User: The target is a nuclear transport factor 2 family protein from Nocardioides ochotonae.

Target sequence: MTLEELLAHAEITDLVHARLHCLDTKDWDRYGGFHTRDVVSRTWGDFPDDSAAAAAVVGRDALVAAVRTALGGPVPVTTVHRVQLADLRVTSSTTAEGTWSMEDRLWWEHADGLEHLHGWGHHQETYRLEDTWLVASRTLQRTRVERTPGYFDHLETSV

Starting minibinder: MKQREFTEEELEELIEYSSSAIANLLEFYQEAVKKGDKKMARFFLLTIKIASEDFFEEAKEIIER

Structure prediction before any mutation:
């Protein structure tokens, strides 16, 4: 492992943690900047489906809009994302790939009660070095989801 | 919400990216409607709304400079 690869490993780890912190604190001003302009994010789809590929969001601006829609609308969603590194490989001077074991908790109010999701899975990510290391793609692969039946129904009051 | 100052060239690039992002969201919206997936159609429709509001503010900034 070269010094350059070791530094990349540390910088990518900080990137992943900072990205999720901004997501949980709804810091939309910073959230977008952790991603390449052409980022591809596969997160949204039917639950408990472990294939999010059908609902890919392409582009930094679209990704920020999508997470604001899902989490920050008139019915805000409280989130906690926790990740643990499973594998991180620097694949060239400007590219890397990572797998993160993840657990998340989401809470929101809908109709007459508190709704929630507790999920487990993996983030499969790629990274690209531009001025700094950035997330170039990510896929959420759910392994288990425990949720109330009203997940995503909070958006029904917006349209 | 305050971003760093952008050059005129950087603002033009941001607007081109925003337009492309909205076009991609419309494709996924149309696919969701064709599949009868109402949850995903609603999700993409609301996302387009937010992305369009962001695009408007970026484009307005160029006009006002």
């Amino acid at each position: 492992m070269t010094l350059e690869e070791l530094l990349a490993h540390a910088e990518i780890t900080d990137l992943v943690h900072a990205r999720l912190h901004c997501l949980d604190t709804k810091d939309w001003d910073r959230y977008g900047g952790f991603h390449t302009r052409d980022v591809v994010s596969r997160t949204w789809g039917d639950f408990p489906d472990d294939s999010a590929a059908a609902a890919a969001v392409v582009g930094r601006d679209a990704l920020v809009a999508a997470v604001r829609t899902a989490l920050g609308g008139p019915v805000p969603v409280t989130t906690v994302h926790r990740v643990q590194l499973a594998d991180l490989r620097v694949t060239s001077s400007t590219t890397a790939e990572g797998t993160w074991s993840m657990e998340d908790r989401l809470w929101w109010e809908h109709a007459d009660g508190l709704e929630h999701l507790h999920g487990w899975g993996h983030h499969q990510e790629t990274y690209r070095l531009e001025d700094t290391w950035l997330v170039a793609s990510r896929t959420l692969q759910r392994t288990r989801v425990e949720r109330t039946p009203g997940y995503f129904d909070h958006l029904e009051t917006s349209v | 919400m305050k971003q760093r100052e952008f050059t005129e060239e950087e603002l033009e690039e941001l607007i081109e990216y925003s337009s492309s992002a909205i076009a991609n969201l419309l494709e996924f919206y149309q696919e969701a409607v064709k599949k009868g997936d109402k949850k995903m159609a609603r999700f993409f429709l609301l996302t387009i709304k937010i992305a369009s509001e962001d695009f408007f503010e970026e484009a307005k900034e160029i006009i006002e400079r």

All structures and outcomes here are computed predictions, with nothing measured in a lab.

The binder starts without a reliable pose, so Tyr17 in its first helix has no assignable contacts. Is the Y17V mutant predicted to bind worse?

Expert: No, about equally. Trading the aromatic ring for a small branched side chain leaves the pose uncertain. The starting design remains the incumbent, the best so far and the base for the next edit.

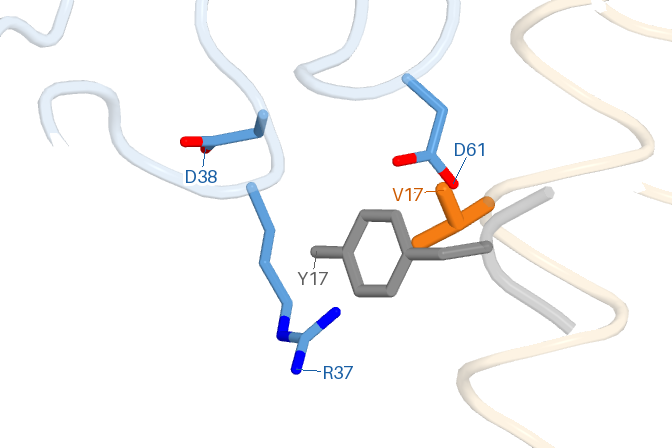
Y17V, with the old side chain gray, the new one orange, and target Arg37, Asp38 and Asp61 blue. Only one of the repeated predictions is pictured each time, with dashes for its possible hydrogen bonds; some don't hold up in repeat predictions, and the text doesn't count them.

User: K39Q changes Lys39 in the binder's second helix, whose partners are also unknown. I need predicted binding at least as good as the incumbent's. Does it clear that bar?

Expert: No, it falls short. Glutamine removes a positive charge, but with the docking still unresolved, no contact explains the loss.

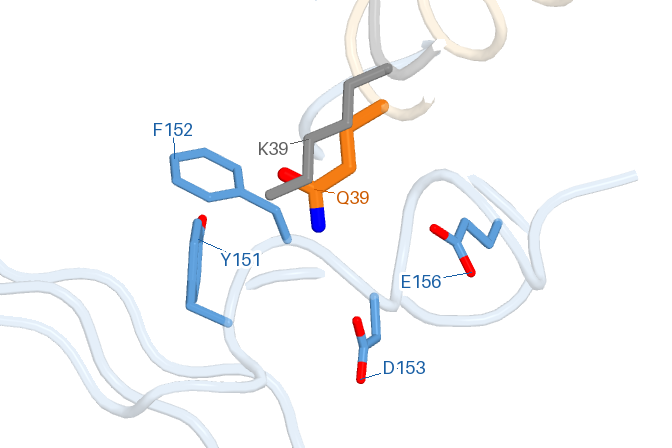
K39Q beside target Tyr151, Phe152, Asp153 and Glu156.

User: F43K replaces Phe43 on the same helix, again with no dependable contacts. Which direction does predicted affinity move?

Expert: Downward. This mutant has no trustworthy pose either, so I can only infer that a hydrophobic ring suits the position better than a flexible, charged chain.

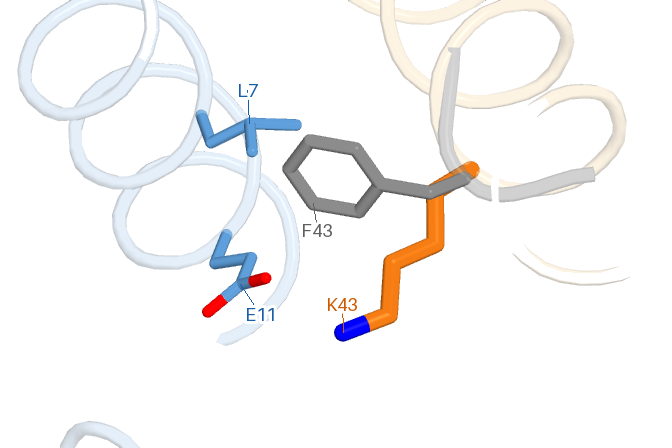
F43K near target Leu7 and Glu11, with the old binder overlaid on the new pose.

User: Glu16 in the first helix has no established partner either. Does E16R compromise predicted binding?

Expert: No, it's an improvement, and this mutant becomes the incumbent. The binder now takes a defined pose, although Arg16 makes no consistent contact with the target. Reversing the charge may suit an acidic target or a glutamate-rich helix, but the contacts don't settle that.

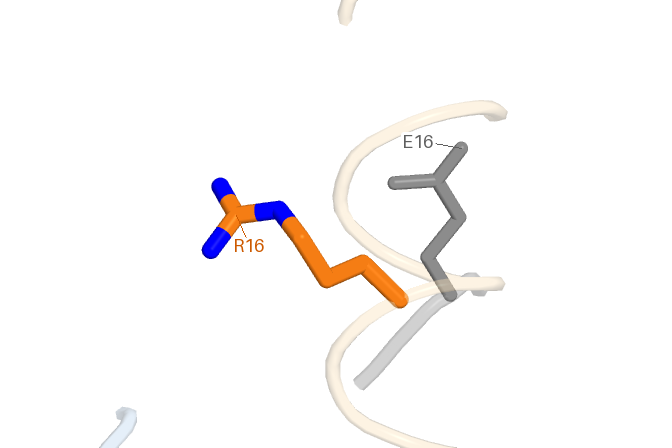
E16R with the old binder overlaid on the new pose and no target residue close enough to draw.

User: In that pose, Leu46 in the second helix rests against target Thr69. Is L46Q expected to bind worse?

Expert: Yes, worse. The pose becomes uncertain again. Leucine probably offers the threonine's methyl group a nonpolar surface that a polar amide replaces poorly.

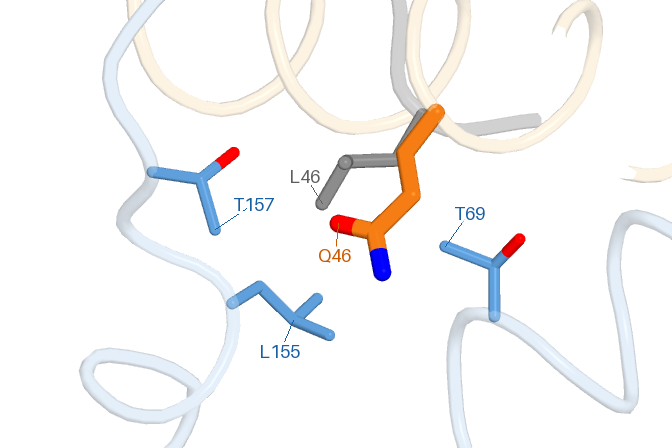
L46Q beside target Thr69, Leu155 and Thr157.

User: Phe28 in the first helix lies against target Ala54 and Ala56. Does F28E at least equal the incumbent in the predictions?

Expert: Yes, and surpasses it by a wide margin, making it the new incumbent. Glu28 sits against target Ala55 and hydrogen-bonds to the backbone of Ala56, while binder Asn24 gains a bond to that backbone too. Despite its alanines, this stretch seems to reward polar partners for its exposed main chain more than a bulky ring.

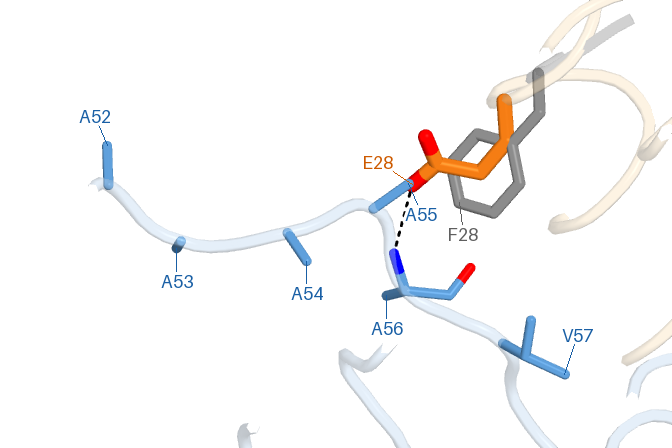
F28E along the target stretch from Ala52 to Val57.

User: Leu25 in the first helix only grazes target Val57 and Ala62. Where does L25V take predicted affinity?

Expert: Downward. Val25 keeps just a faint contact with Ala62. Valine is shorter and less comfortable in a helix than leucine, and either property could account for the loss.

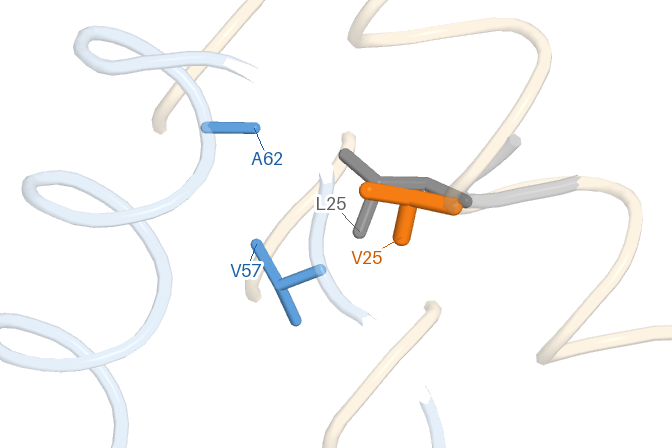
L25V beside target Val57 and Ala62.

User: Lys35, late in the first helix, has no lasting contact with the target. Does K35R compromise modelled binding?

Expert: No, it matches the incumbent, which stays. Arg35 finds no partner either, though binder Met40 gains contact with target Gly45. One long, positive side chain apparently serves as well as the other here.

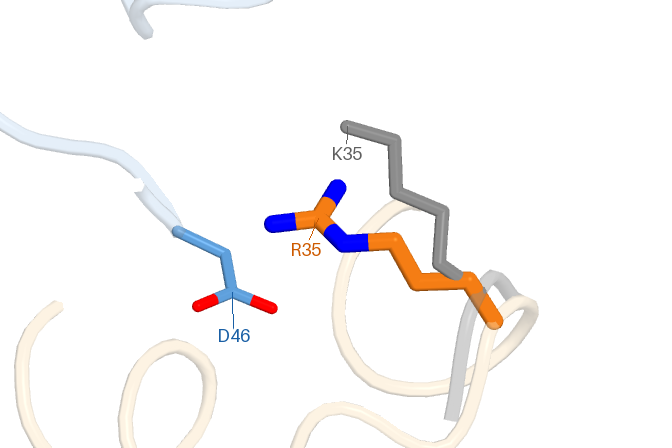
K35R near target Asp46.

User: Thr47 in the second helix nestles against target Ala65 and Ala66 and hydrogen-bonds to Thr69. Is T47A predicted to bind worse?

Expert: Yes, worse. Ala47 bonds to Thr69 through its own backbone but loses the packing against both alanines. Binder Ala21 and Asn24 pick up contacts, while binder Glu13 loses its salt bridge to target Arg37. Threonine probably fits because it brings both a methyl and a hydroxyl to a partly polar patch.

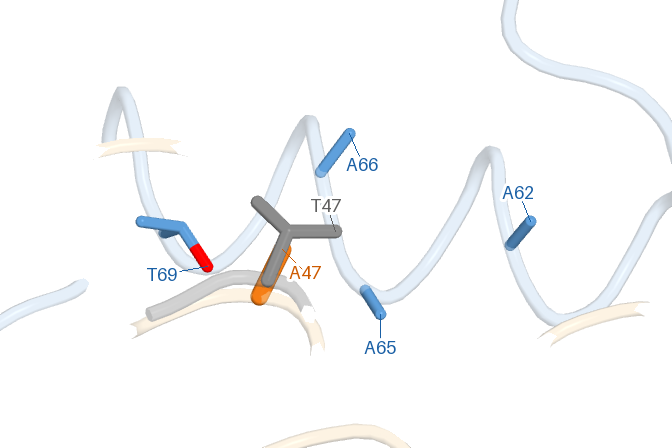
T47A beside target Ala62, Ala65, Ala66 and Thr69.

User: Y17Q/K35G changes binder Tyr17, which now leans on target Arg37 and Asp38, and the unpartnered Lys35. Does its predicted binding reach the incumbent's level?

Expert: No, it falls far short. Gln17 only brushes target Arg37 and Asp61, and Gly35 has no steady partner, although binder Leu46 gains contact with target Ser158. Losing the ring may cost packing, and glycine may loosen the helix, but this mutant can't separate the two.

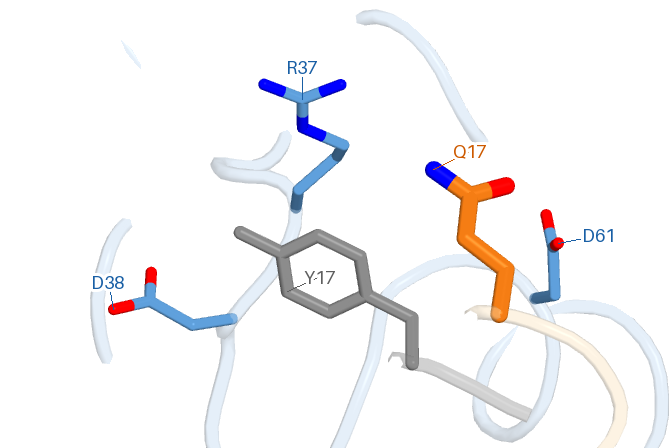
The Y17Q edit beside target Arg37, Asp38 and Asp61.

User: Binder Glu28 touches target Ala55 and bonds to the Ala56 backbone. Which way does computed affinity move with E28K?

Expert: Downward. Lys28 bonds instead to the backbone of target Ala53 and Ala54 and lies against Ala54. Binder Asn24 switches its bond from target Ala56 to Val58, and binder Phe44 loses target Ala55. Glutamate accepts hydrogen bonds whereas lysine donates them, so lysine needs different backbone partners, which likely disturbs the neighboring contacts.

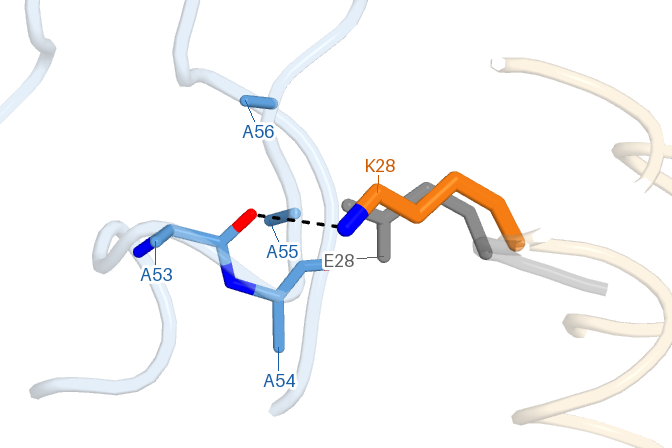
E28K along target Ala53 to Ala56.

User: Binder Phe43 is now surrounded by target Trp44, Ala66, Thr69, Ala70, Phe152 and Leu155. Does F43H compromise predicted binding?

Expert: Yes, severely. The binder can no longer be placed with confidence. Histidine keeps a ring, but a smaller and more polar one, which is probably a poor match for this largely hydrophobic pocket.

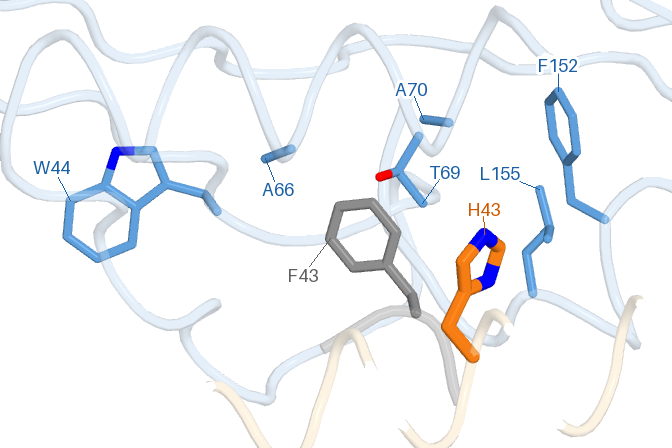
F43H among target Trp44, Ala66, Thr69, Ala70, Phe152 and Leu155.

User: Ala21 in the first helix lightly touches target Val58 and Ala62, while Asp37 in the binder's loop has no stable contact. Is A21S/D37N expected to bind worse?

Expert: No, better, and both edits enter the incumbent. Ser21 hydrogen-bonds to the backbone of target Val58, Asn37 skims target Asp46, and binder Arg42 and Leu46 reach target Val159. The added bond could help, as could removing a negative charge near Asp46, so neither edit can take the credit alone.

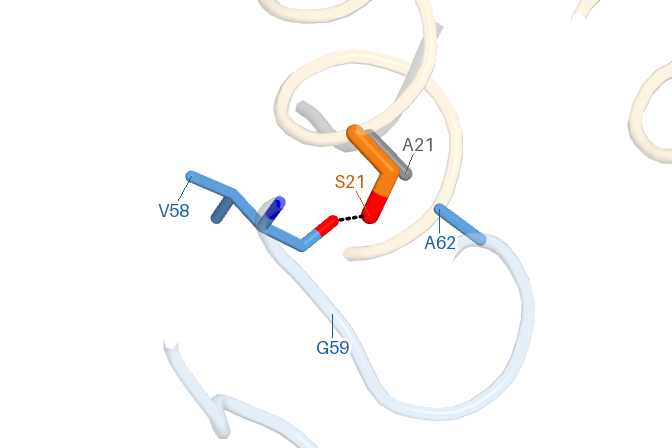
The A21S edit beside target Val58, Gly59 and Ala62.

User: Y17K replaces the binder tyrosine lying against target Arg37 and Asp38. Does it hold up to the incumbent in the predictions?

Expert: No, it falls far below. Lys17 forms a salt bridge with target Asp61, but binder Glu13 loses its bridge to Arg37, Ser21 its bond to Val58, and Arg42 its contact with Val159. New contacts nearby don't compensate. In this pose, tyrosine's broad ring seems to steady the first helix against the target loop. Valine's earlier neutrality comes from a design with no settled pose to disturb.

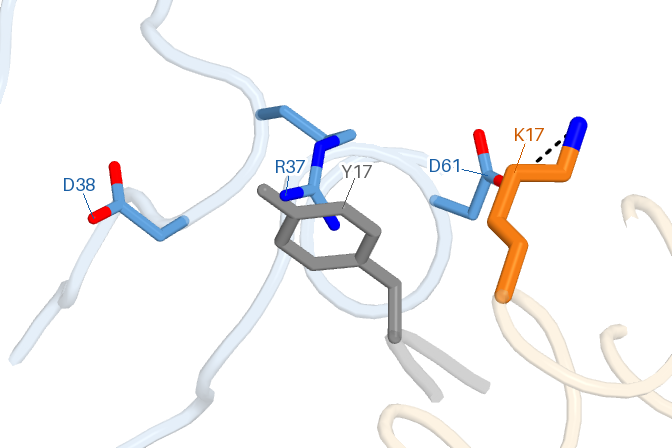
Y17K beside target Arg37, Asp38 and Asp61.

User: Ala51 in the second helix just reaches target Ala65. Which direction does predicted affinity take with A51L?

Expert: Upward, so this mutant becomes the incumbent. Leu51 presses against target Asp61 and Ala62. Binder Arg42 gains a bond to the backbone of target Leu155, while it and Leu46 let go of target Val159. Leucine probably fills space between the binder and target helices that alanine leaves open.

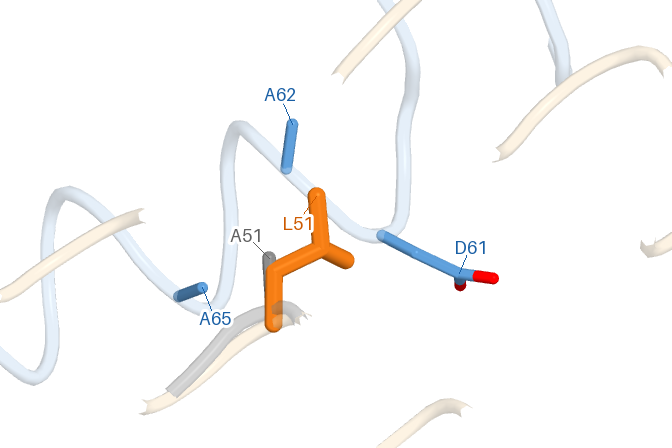
A51L beside target Asp61, Ala62 and Ala65.

User: Binder Lys39 bonds to the backbone of target Tyr151, rests on Phe152 and forms a salt bridge with Asp153, while binder Phe43 occupies its pocket. Does K39R/F43N compromise modelled binding?

Expert: Yes, heavily. Arg39 lies against target Phe152 and Leu155 without lysine's polar links, and Asn43 retains only Thr69 and Ala70. The pose shifts, rearranging binder Tyr17's contacts and breaking Asn24's bond to target Ala56. Removing the ring is a plausible cause, given the other edits at position 43, but the arginine may contribute.

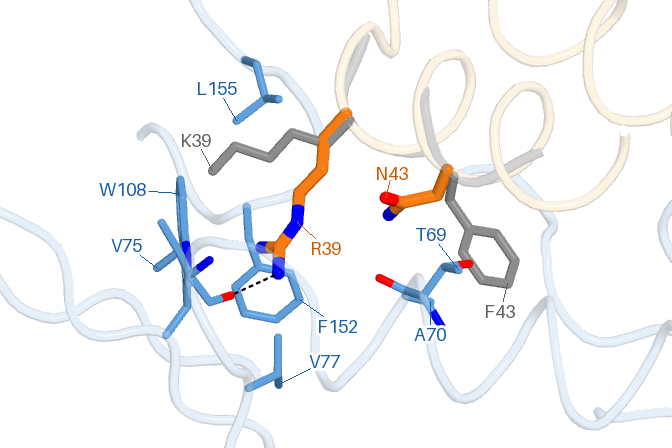
K39R/F43N near target Thr69, Ala70, Phe152 and Leu155, with the old binder overlaid on the new pose.

User: Binder Lys35 now grazes target Ala52. In this setting, is K35R predicted to bind worse?

Expert: No, about equally, and the incumbent keeps lysine. Arg35 makes the same glancing contact, which suggests that its larger charged group has little to engage at this edge.

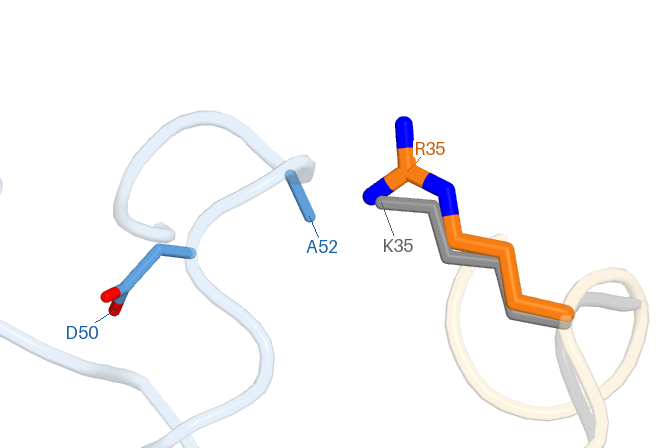
K35R near target Asp50 and Ala52.

User: F43V replaces the binder ring held among target Trp44, Phe152 and their neighbors. Is its predicted binding at least as good as the incumbent's?

Expert: No, it falls a long way short. Val43 scarcely reaches target Thr69 and Leu155. Binder Met40 loses target Gly45 and Thr47 loses its bond to Thr69, though Arg42 regains Val159. Being hydrophobic is apparently not enough, as the pocket also seems to need phenylalanine's size and shape.

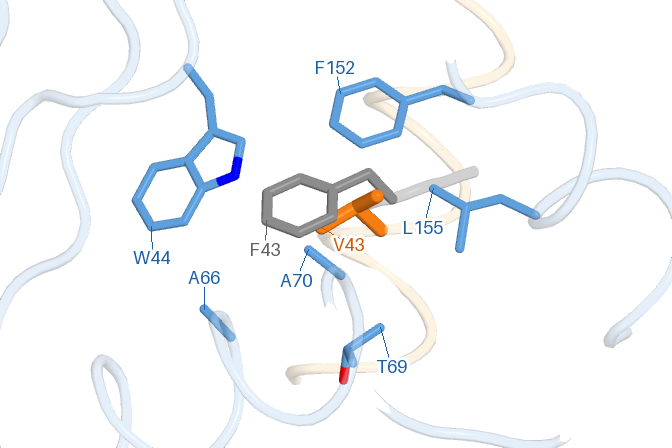
F43V among target Trp44, Ala66, Thr69, Ala70, Phe152 and Leu155.

User: Which design comes out best overall, and what does this target want from a binder?

Expert: The best carries E16R/A21S/F28E/D37N/A51L. It is predicted to bind far better than the starting design, with a confidently modelled interface.

Final sequence: MKQREFTEEELEELIRYSSSSIANLLEEYQEAVKKGNKKMARFFLLTIKILSEDFFEEAKEIIER

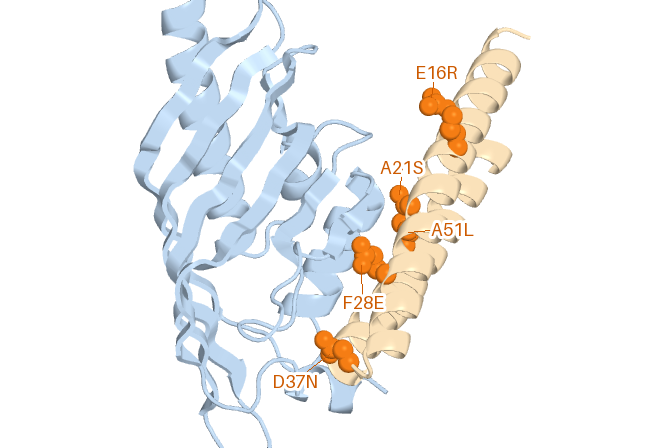
The final complex, with the target pale blue, the binder pale orange, and side chains that differ from the start as orange spheres.

The predictions favor a mostly hydrophobic face on the binder's second helix, centered on Phe43 in the pocket lined by target Trp44, Phe152 and Leu155. Nonpolar Leu46, Ile50 and Leu51 cover the target helix from Asp61 to Thr69, and Thr47 adds both packing and a hydrogen bond. Complementary charges flank this core, with binder Lys39 meeting target Asp153 and binder Asp54 meeting target Arg68.

On the first helix, they favor polar side chains that bond to the target's backbone: Glu28 and Asn24 to Ala56, and possibly Ser21 to Val58, although serine's benefit is seen only together with Asn37. Binder Tyr17 supplies a ring against target Arg37 and Asp38, beside the salt bridge from Glu13. Leucine is preferred to valine at binder position 25, and arginine to glutamate at 16, despite having no steady contact.

The predictions argue against smaller or more polar residues at binder position 43, glutamine at 39 or 46, alanine at 47, phenylalanine or lysine in place of Glu28, and giving up Tyr17 in the settled pose, even for a new salt bridge.